Designing a nanobody against a Rhodococcus DUF3263 protein

An arginine stands out on a helical face of the DUF3263 domain-containing protein from Rhodococcus, and the starting nanobody meets its positive charge with aspartates from CDR3. The site also offers serines, alanines, leucines, a tyrosine and a histidine. All structures and binding effects here are computed, and experiments would be needed to confirm them.

Target sequence: MTTEDQEFIDFATKWLPFGGGDEYILPQFGVTPYTFYLRLHTLLQSRPTLGLGLTAKRKLAEACAAKLSQRSRRASELV

Starting nanobody: EVKLVESGGGLVQPGGSLRLSCAASGSVTFKHNVGWYRQTPGKQRDLVADIVLEDYINYGDSVKGRFTISRDNTKNTVYLQMNSLKPEDTAVYYCYGVGDDDNDYWGQGTQVTVSS

Computed backbone of the complex, before any changes:
């Protein structure tokens, strides 16, 4: 597990209880929120994560899926 | 040139079933967001069902329990099985996907009409 992986986990743990902090993702990590949540979800599924119990992992994974689902709904509004 | 192509729409009686298919017609494969939306005239597109991250499935409240979304990654195809159809399901159904090129794609739509 890399330092960047831990930074993704720390950021999500801090902000997802408050609805996310999505506007800070691009400045801090150089990726879109979509890419951020995709990478975070992959990390949660494939790696033991420091300091996270099973419940916390599940909550984060579900929050990632919810954020990724927003893309299609936002796209539907633009048509 | 990449297009999403829907098929399987048509006219069906209330209580009937239809199965919609959606396939990409180019070199783009669907990433982690695929789904179906529907639209009636004068209204915005409403979520029918989507699959996120291969196994997170969402349904619109009005179709839960009656419709089933699935995908076949080997065929780059998304399906919508529609059972117990009602007149209020009448709409144009649009396929949606996010490609591996990180772009949104919409199909041209297929008409589903449920009428006695």
């Amino acid at each position: 597990m890399t330092t960047e992986d831990q930074e993704f986990i720390d950021f999500a743990t801090k902000w997802l209880p408050f609805g996310g902090g999505d506007e800070y993702i691009l400045p801090q990590f150089g990726v879109t929120p979509y890419t951020f949540y995709l990478r975070l979800h992959t990390l949660l599924q494939s790696r033991p994560t420091l300091g996270l119990g099973l419940t916390a992992k599940r909550k984060l994974a579900e929050a990632c899926a919810a954020k990724l689902s927003q893309r299609s709904r936002r796209a539907s509004e633009l048509v | 040139e990449v297009k999403l192509v829907e098929s399987g729409g048509g006219l069906v009686q209330p209580g009937g079933s239809l199965r919609l298919s959606c396939a990409a017609s180019g070199s783009v494969t669907f990433k982690h967001n695929v789904g179906w939306y529907r639209q009636t005239p004068g209204k915005q597109r409403d979520l029918v069902a989507d699959i996120v991250l291969e196994d997170y499935i969402n349904y619109g409240d009005s179709v839960k329990g009656r419709f089933t979304i699935s995908r076949d990654n080997t065929k780059n195809t998304v399906y919508l099985q529609m059972n117990s159809l009602k007149p209020e399901d009448t709409a144009v159904y649009y396929c949606y996907g996010v490609g591996d090129d990180d772009n949104d794609y919409w199909g041209q739509g297929t008409q589903v009409t449920v009428s006695s």

Numbering runs sequentially along each chain, with no antibody scheme. Each mutant is built on and compared with the baseline, the best design so far.

What happens when the binder receives Y56E and Y96F together? Tyr56 in CDR2 hydrogen-bonds to target His41 and rests against it, Glu62 and Ala65, while Tyr96 in CDR3 lies on target Ser72 and Ala75. Predicted affinity decreases sharply, and no reliable pose emerges. A glutamate near Glu62 could be repelled, but the replacements cannot be judged separately.

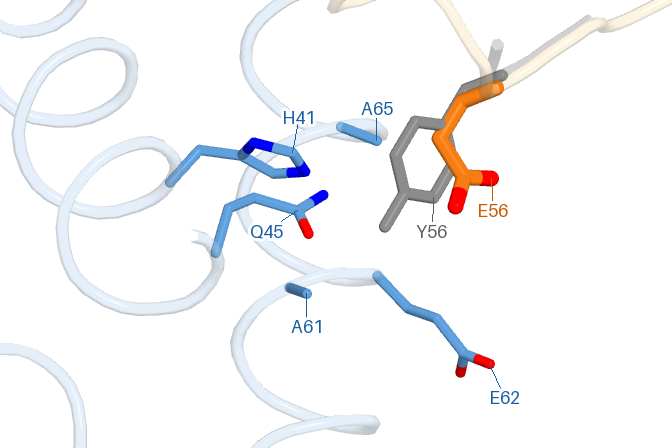
Y56E near target His41, Glu62 and Ala65, with the old side chain gray, the new one orange and target residues blue. These views use one predicted model apiece and draw its polar contacts as dashes; the description keeps to bonds found in a majority of the models.

How does the pair L53V and D104N fare? Leu53 in CDR2 touches target His41, Ala65 and Leu68, and Asp104 in CDR3 forms a salt bridge with target Arg71. Predicted affinity increases, and both replacements enter the baseline. Val53 touches only His41, while the neutral Asn104 hydrogen-bonds to Arg71 and meets target Ala75. Binder Asp50 switches its hydrogen bond from target Ser69 to Ser72, binder Asn58 bonds to Ser69, and binder Tyr56 leaves His41. The shorter valine may let CDR2 settle differently, though either replacement could be responsible.

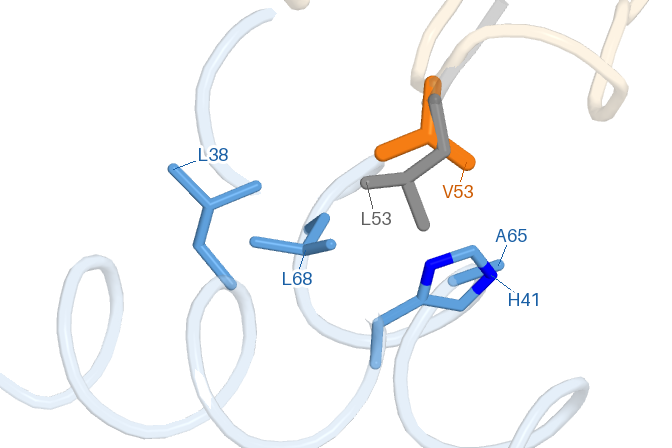
L53V among target Leu38, His41, Ala65 and Leu68.

What does one more carbon do in V52I? Val52 in CDR2 sits against target Leu68 and Ser69. The mutant shows an increase in predicted affinity and becomes the baseline. Ile52 has the same partners and probably fills the space beside them more fully. Target Ser72 now hydrogen-bonds to binder Asn33 in place of Tyr37 and Asp50.

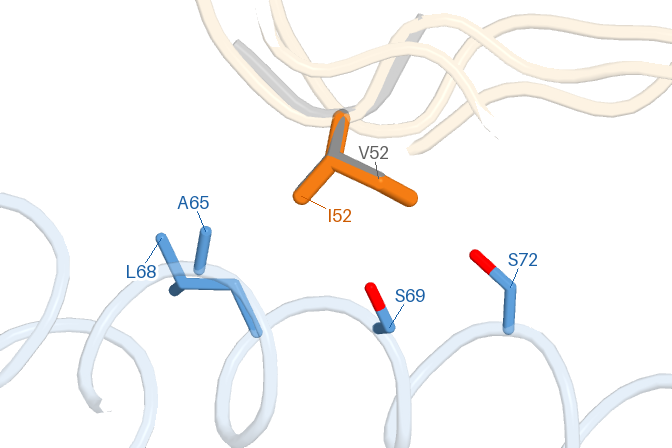
V52I beside target Ala65, Leu68, Ser69 and Ser72.

Binder Asn58 in CDR2 now only grazes target Ser69, so what follows from N58M? Predicted affinity increases, and Met58 is carried forward. It too only grazes Ser69, so its own contact does not explain the gain. Elsewhere, binder Asp55 gains hydrogen bonds to target His41 and Gln45, and binder Asp50 regains target Ser72, while binder Tyr37 loses its bond to that serine's backbone. The benefit may therefore be indirect.

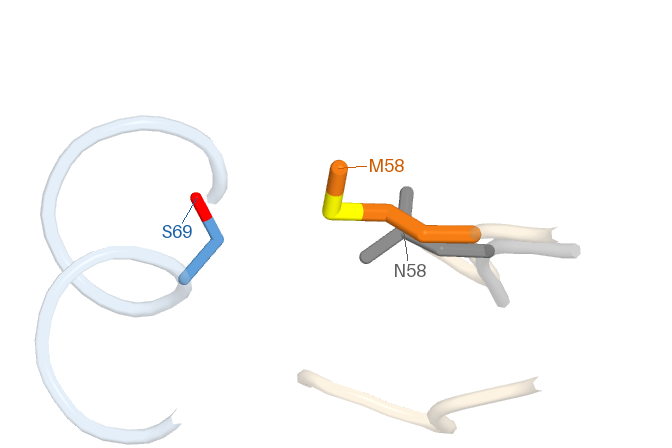
N58M next to target Ser69.

What is the effect of D55S, which changes the CDR2 aspartate bonded to target His41 and Gln45? Predicted affinity is essentially unchanged, and the baseline keeps Asp55. Ser55 scarcely reaches either partner. Those hydrogen bonds seem to add little on balance, perhaps because water can satisfy the same groups.

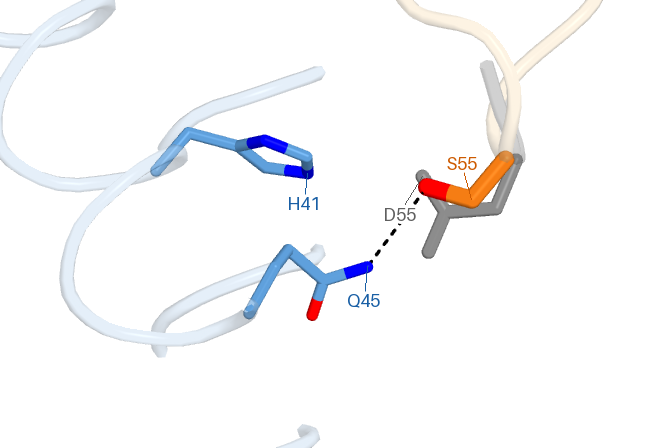
D55S facing target His41 and Gln45.

How does the binder respond to V98P? Val98 in CDR3 nestles against target Tyr34 and Arg71. There is a large decrease in predicted affinity, with no dependable model of the complex. Proline restricts the backbone and lacks an amide hydrogen, so it may distort CDR3 as well as losing valine's fit.

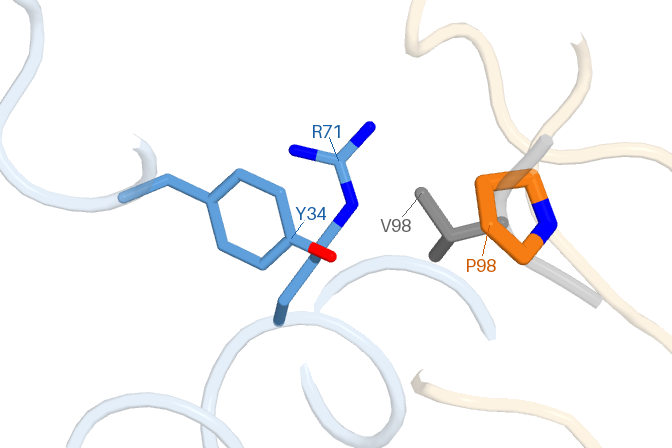
V98P by target Tyr34 and Arg71.

What if Y56L exchanges the CDR2 ring lying on target Ala65 for a branched aliphatic chain? Predicted affinity decreases greatly. Leu56 still touches Ala65. Binder Asn33 loses its hydrogen bond to target Ser72, binder Tyr37 gains bonds to Ser72 and the Arg73 backbone, and binder Asn104 gains contact with target Ala75. Hydrophobicity alone appears insufficient, and a broad ring may cover the small alanine better.

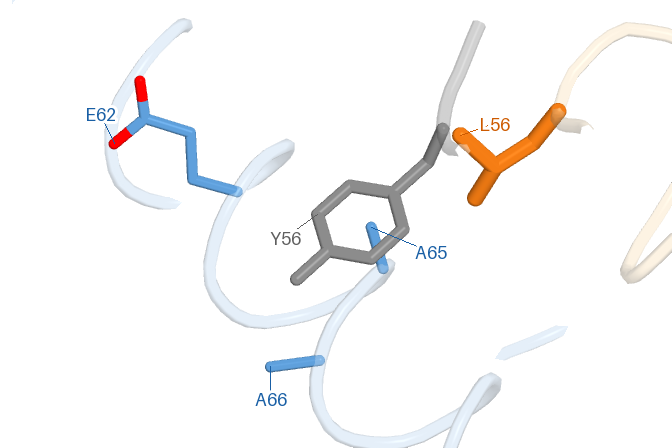
Y56L over target Glu62, Ala65 and Ala66.

What comes of I52Y, where the binder's isoleucine contacts target Leu68 and Ser69? The decrease in predicted affinity is steep, and the nanobody cannot be placed with confidence. Valine fits here and isoleucine does better, but tyrosine is probably too bulky for the space against the helix.

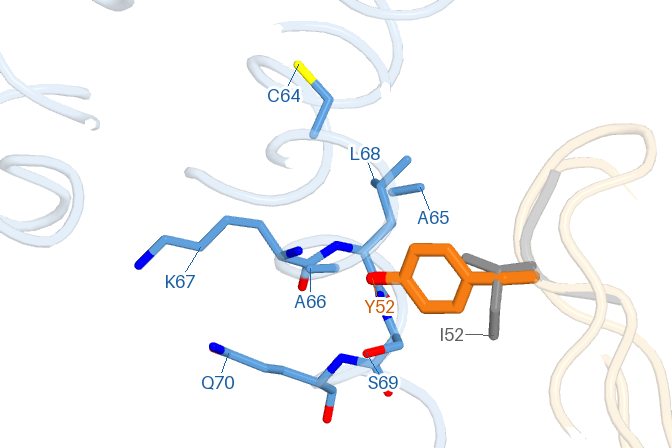
I52Y laid onto the baseline pose, near target Ala65, Leu68 and Ser69.

What does restoring the original leucine with V53L do? Binder Val53 currently touches target His41. Predicted affinity decreases substantially. Leu53 adds contact with target Leu68, and binder Tyr37 recovers its bond to the target Ser72 backbone, but binder Asp55 loses its bonds to His41 and Gln45. Since D55S gives those up harmlessly, their loss more likely signals a displaced loop than causes the decline. In this background, valine is favored despite touching less.

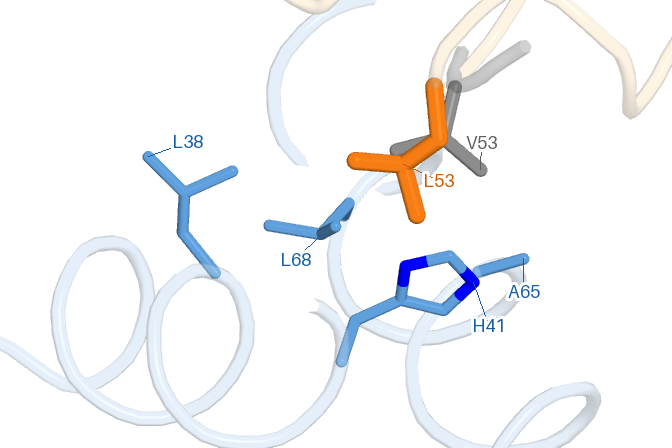
V53L with target Leu38, His41, Ala65 and Leu68.

How does N33A turn out? Asn33 in CDR1 leans on target Tyr34 and hydrogen-bonds to it, to Ser72 and to the Leu68 backbone. Predicted affinity decreases sharply, leaving no credible pose. Alanine's methyl group cannot make these bonds, which suggests that the amide ties separate parts of the site to the binder.

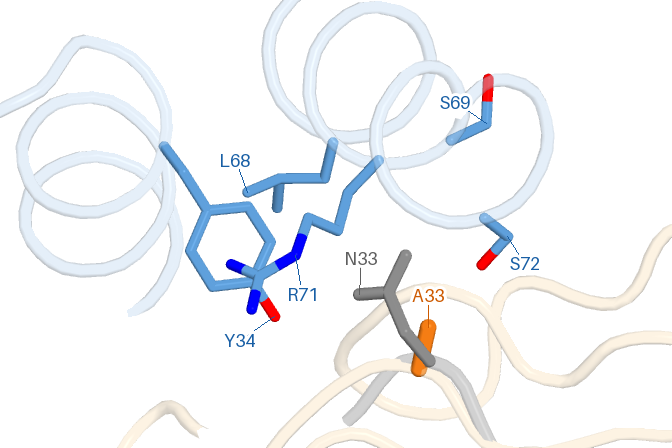
N33A laid onto the baseline pose, among target Tyr34, Leu68 and Ser72.

Binder Asn104 hydrogen-bonds to target Arg71, so what results from N104F? The mutant suffers a large decrease in predicted affinity, and its placement is uncertain. Aromatic rings can stack on arginine, but here the added bulk and the lost hydrogen-bond acceptor probably outweigh that possibility.

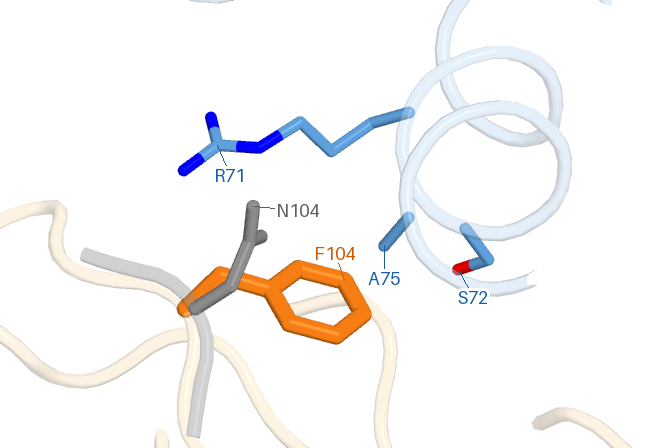
N104F laid onto the baseline pose, beside target Arg71, Ser72 and Ala75.

What do H32W and V53N do in combination? His32 in CDR1 rests on target Leu38, and binder Val53 on target His41. Predicted affinity decreases heavily, and no convincing complex forms. Tryptophan may crowd Leu38, or asparagine may be too polar for valine's place. This mutant cannot distinguish the explanations.

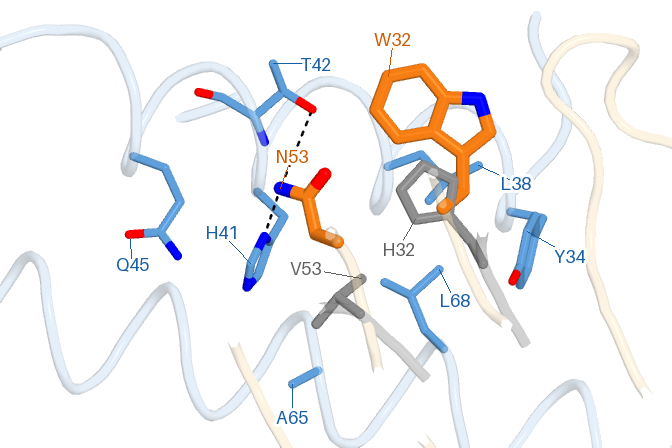
H32W and V53N near target Tyr34, Leu38 and His41.

What happens when V98E puts an acid where the binder's valine meets target Tyr34 and Arg71? Predicted affinity decreases greatly. There is no trustworthy pose, and so no evidence of a salt bridge to the arginine. Together with V98P, this suggests a position suited to compact nonpolar packing on an ordinary backbone, where burying a charge is costly.

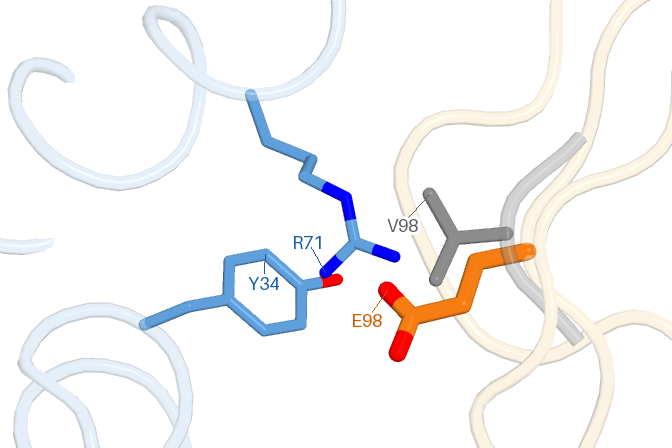
V98E laid onto the baseline pose, by target Tyr34 and Arg71.

How does lengthening an acid play out in D50E? Asp50 in CDR2 hydrogen-bonds to target Ser72. Predicted affinity decreases, though less severely than in the preceding mutant. Glu50 keeps the bond, but binder Tyr37 replaces Asn33 as a partner of Ser72. Target Tyr34 gains contact with binder His32 and a backbone hydrogen bond from Asn33. The extra length probably pushes this polar network into a less favorable arrangement.

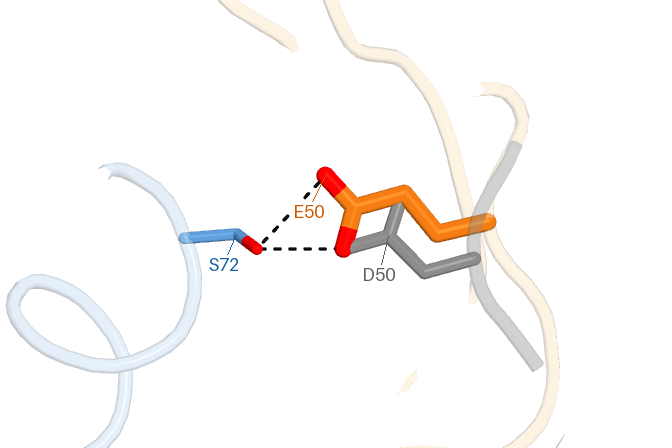
D50E opposite target Ser72.

What follows from Y56H with Y96R? Binder Tyr56 covers target Ala65, and binder Tyr96 covers target Ser72 and Ala75. A steep decrease in predicted affinity results, without a reliable pose. Histidine offers a smaller, more polar ring, and arginine brings positive charge near target Arg71, so either could contribute.

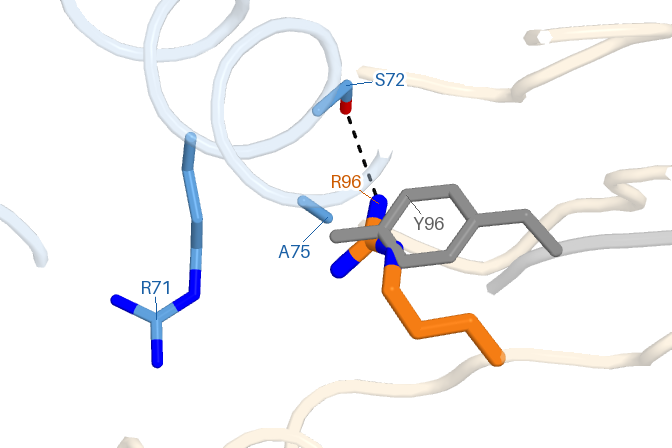
Y96R alongside target Arg71, Ser72 and Ala75.

What does V53S do to the binder's nonpolar contact with target His41? Predicted affinity decreases by a wide margin. Ser53 hydrogen-bonds to His41, but binder Asp55 loses its own bond there, and binder Tyr37 again takes over from Asn33 at target Ser72. With leucine also disfavored, the position seems to need valine's size and nonpolar shape more than a hydrogen bond.

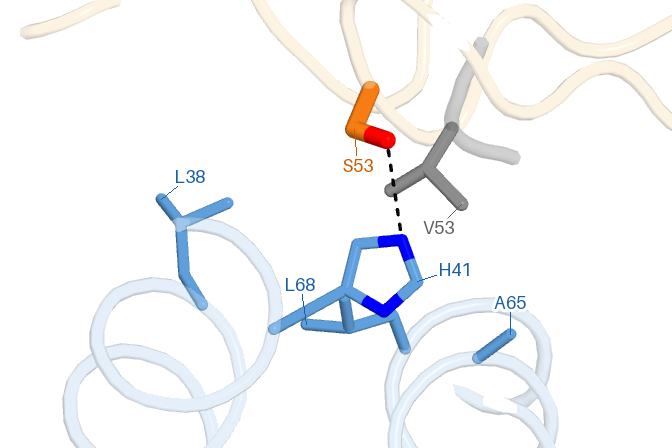
V53S amid target Leu38, His41, Ala65 and Leu68.

How do N33A and V53I behave together? Binder Asn33 bonds to target Tyr34, Ser72 and the Leu68 backbone, while binder Val53 touches target His41. Predicted affinity decreases sharply, and the binding geometry is unresolved. N33A does this alone, so the mutant says little about isoleucine at position 53.

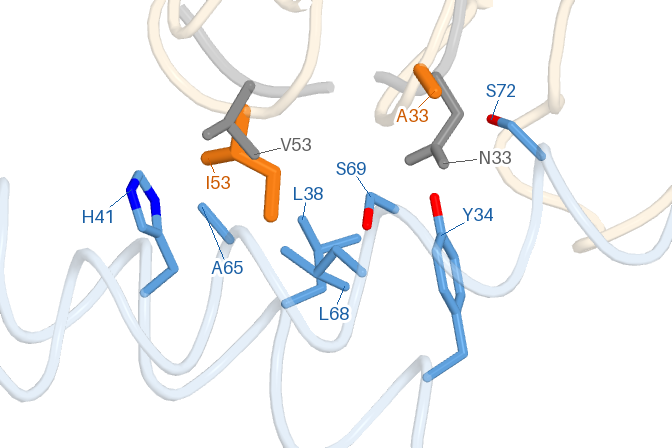
N33A and V53I laid onto the baseline pose, near target Tyr34, His41, Leu68 and Ser72.

What about N33D, which keeps the shape of the binder side chain bonded to target Tyr34, Ser72 and the Leu68 backbone but gives it a charge? The decrease in predicted affinity is large, and no pose is dependable. Aspartate accepts hydrogen bonds but normally cannot donate one, as a backbone carbonyl would require. Alanine lacks a donor too, so the neutral amide is likely what matters.

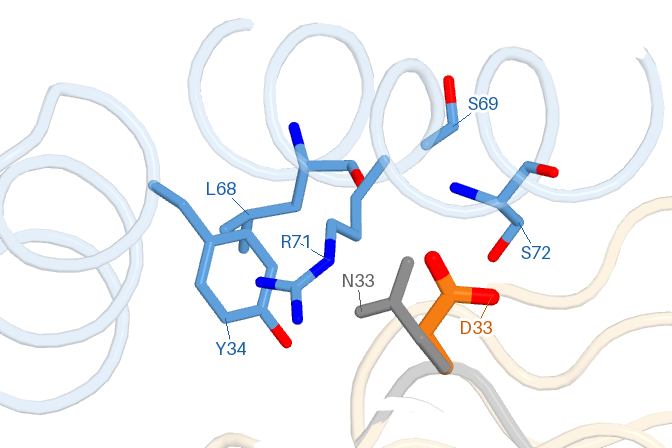
N33D laid onto the baseline pose, facing target Tyr34, Leu68 and Ser72.

The best design overall carries V52I, L53V, N58M and D104N. Its predicted affinity is far higher than that of the starting nanobody, and its interface is modelled with confidence.

Final nanobody: EVKLVESGGGLVQPGGSLRLSCAASGSVTFKHNVGWYRQTPGKQRDLVADIIVEDYIMYGDSVKGRFTISRDNTKNTVYLQMNSLKPEDTAVYYCYGVGDDDNNYWGQGTQVTVSS

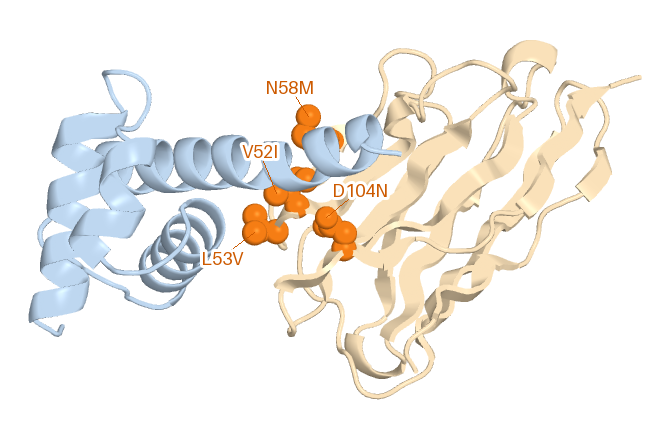
The whole final complex, with the target pale blue, the binder pale orange and side chains that differ from the start as orange spheres.

For this target, the predictions favor a precise polar center surrounded by closely fitted packing. At the center, binder Asn33 supplies an amide to target Tyr34, Ser72 and the Leu68 backbone, and the short acid of binder Asp50 reaches Ser72. Around them, the binder does best with isoleucine at 52 against target Leu68 and Ser69, valine at 53 against His41, tyrosine at 56 over Ala65, and valine at 98 against Tyr34 and Arg71. Methionine is favored at 58, perhaps indirectly, while 55 accepts aspartate or serine.

Target Arg71 also pairs with binder Asp102 and Asn104, although the benefit of D104N is never isolated. Binder His32 covers target Leu38, and binder Tyr37, Arg45, Tyr96 and Trp106 line the target's stretch from Ser72 to Val79, but none of these is tested alone. The predictions argue against alanine or aspartate at binder position 33, a longer acid at 50, bulky rings at 52 or 104, leucine or serine at 53, leucine at 56, and proline or glutamate at 98. They favor side chains that fit the available space over those that merely add a contact.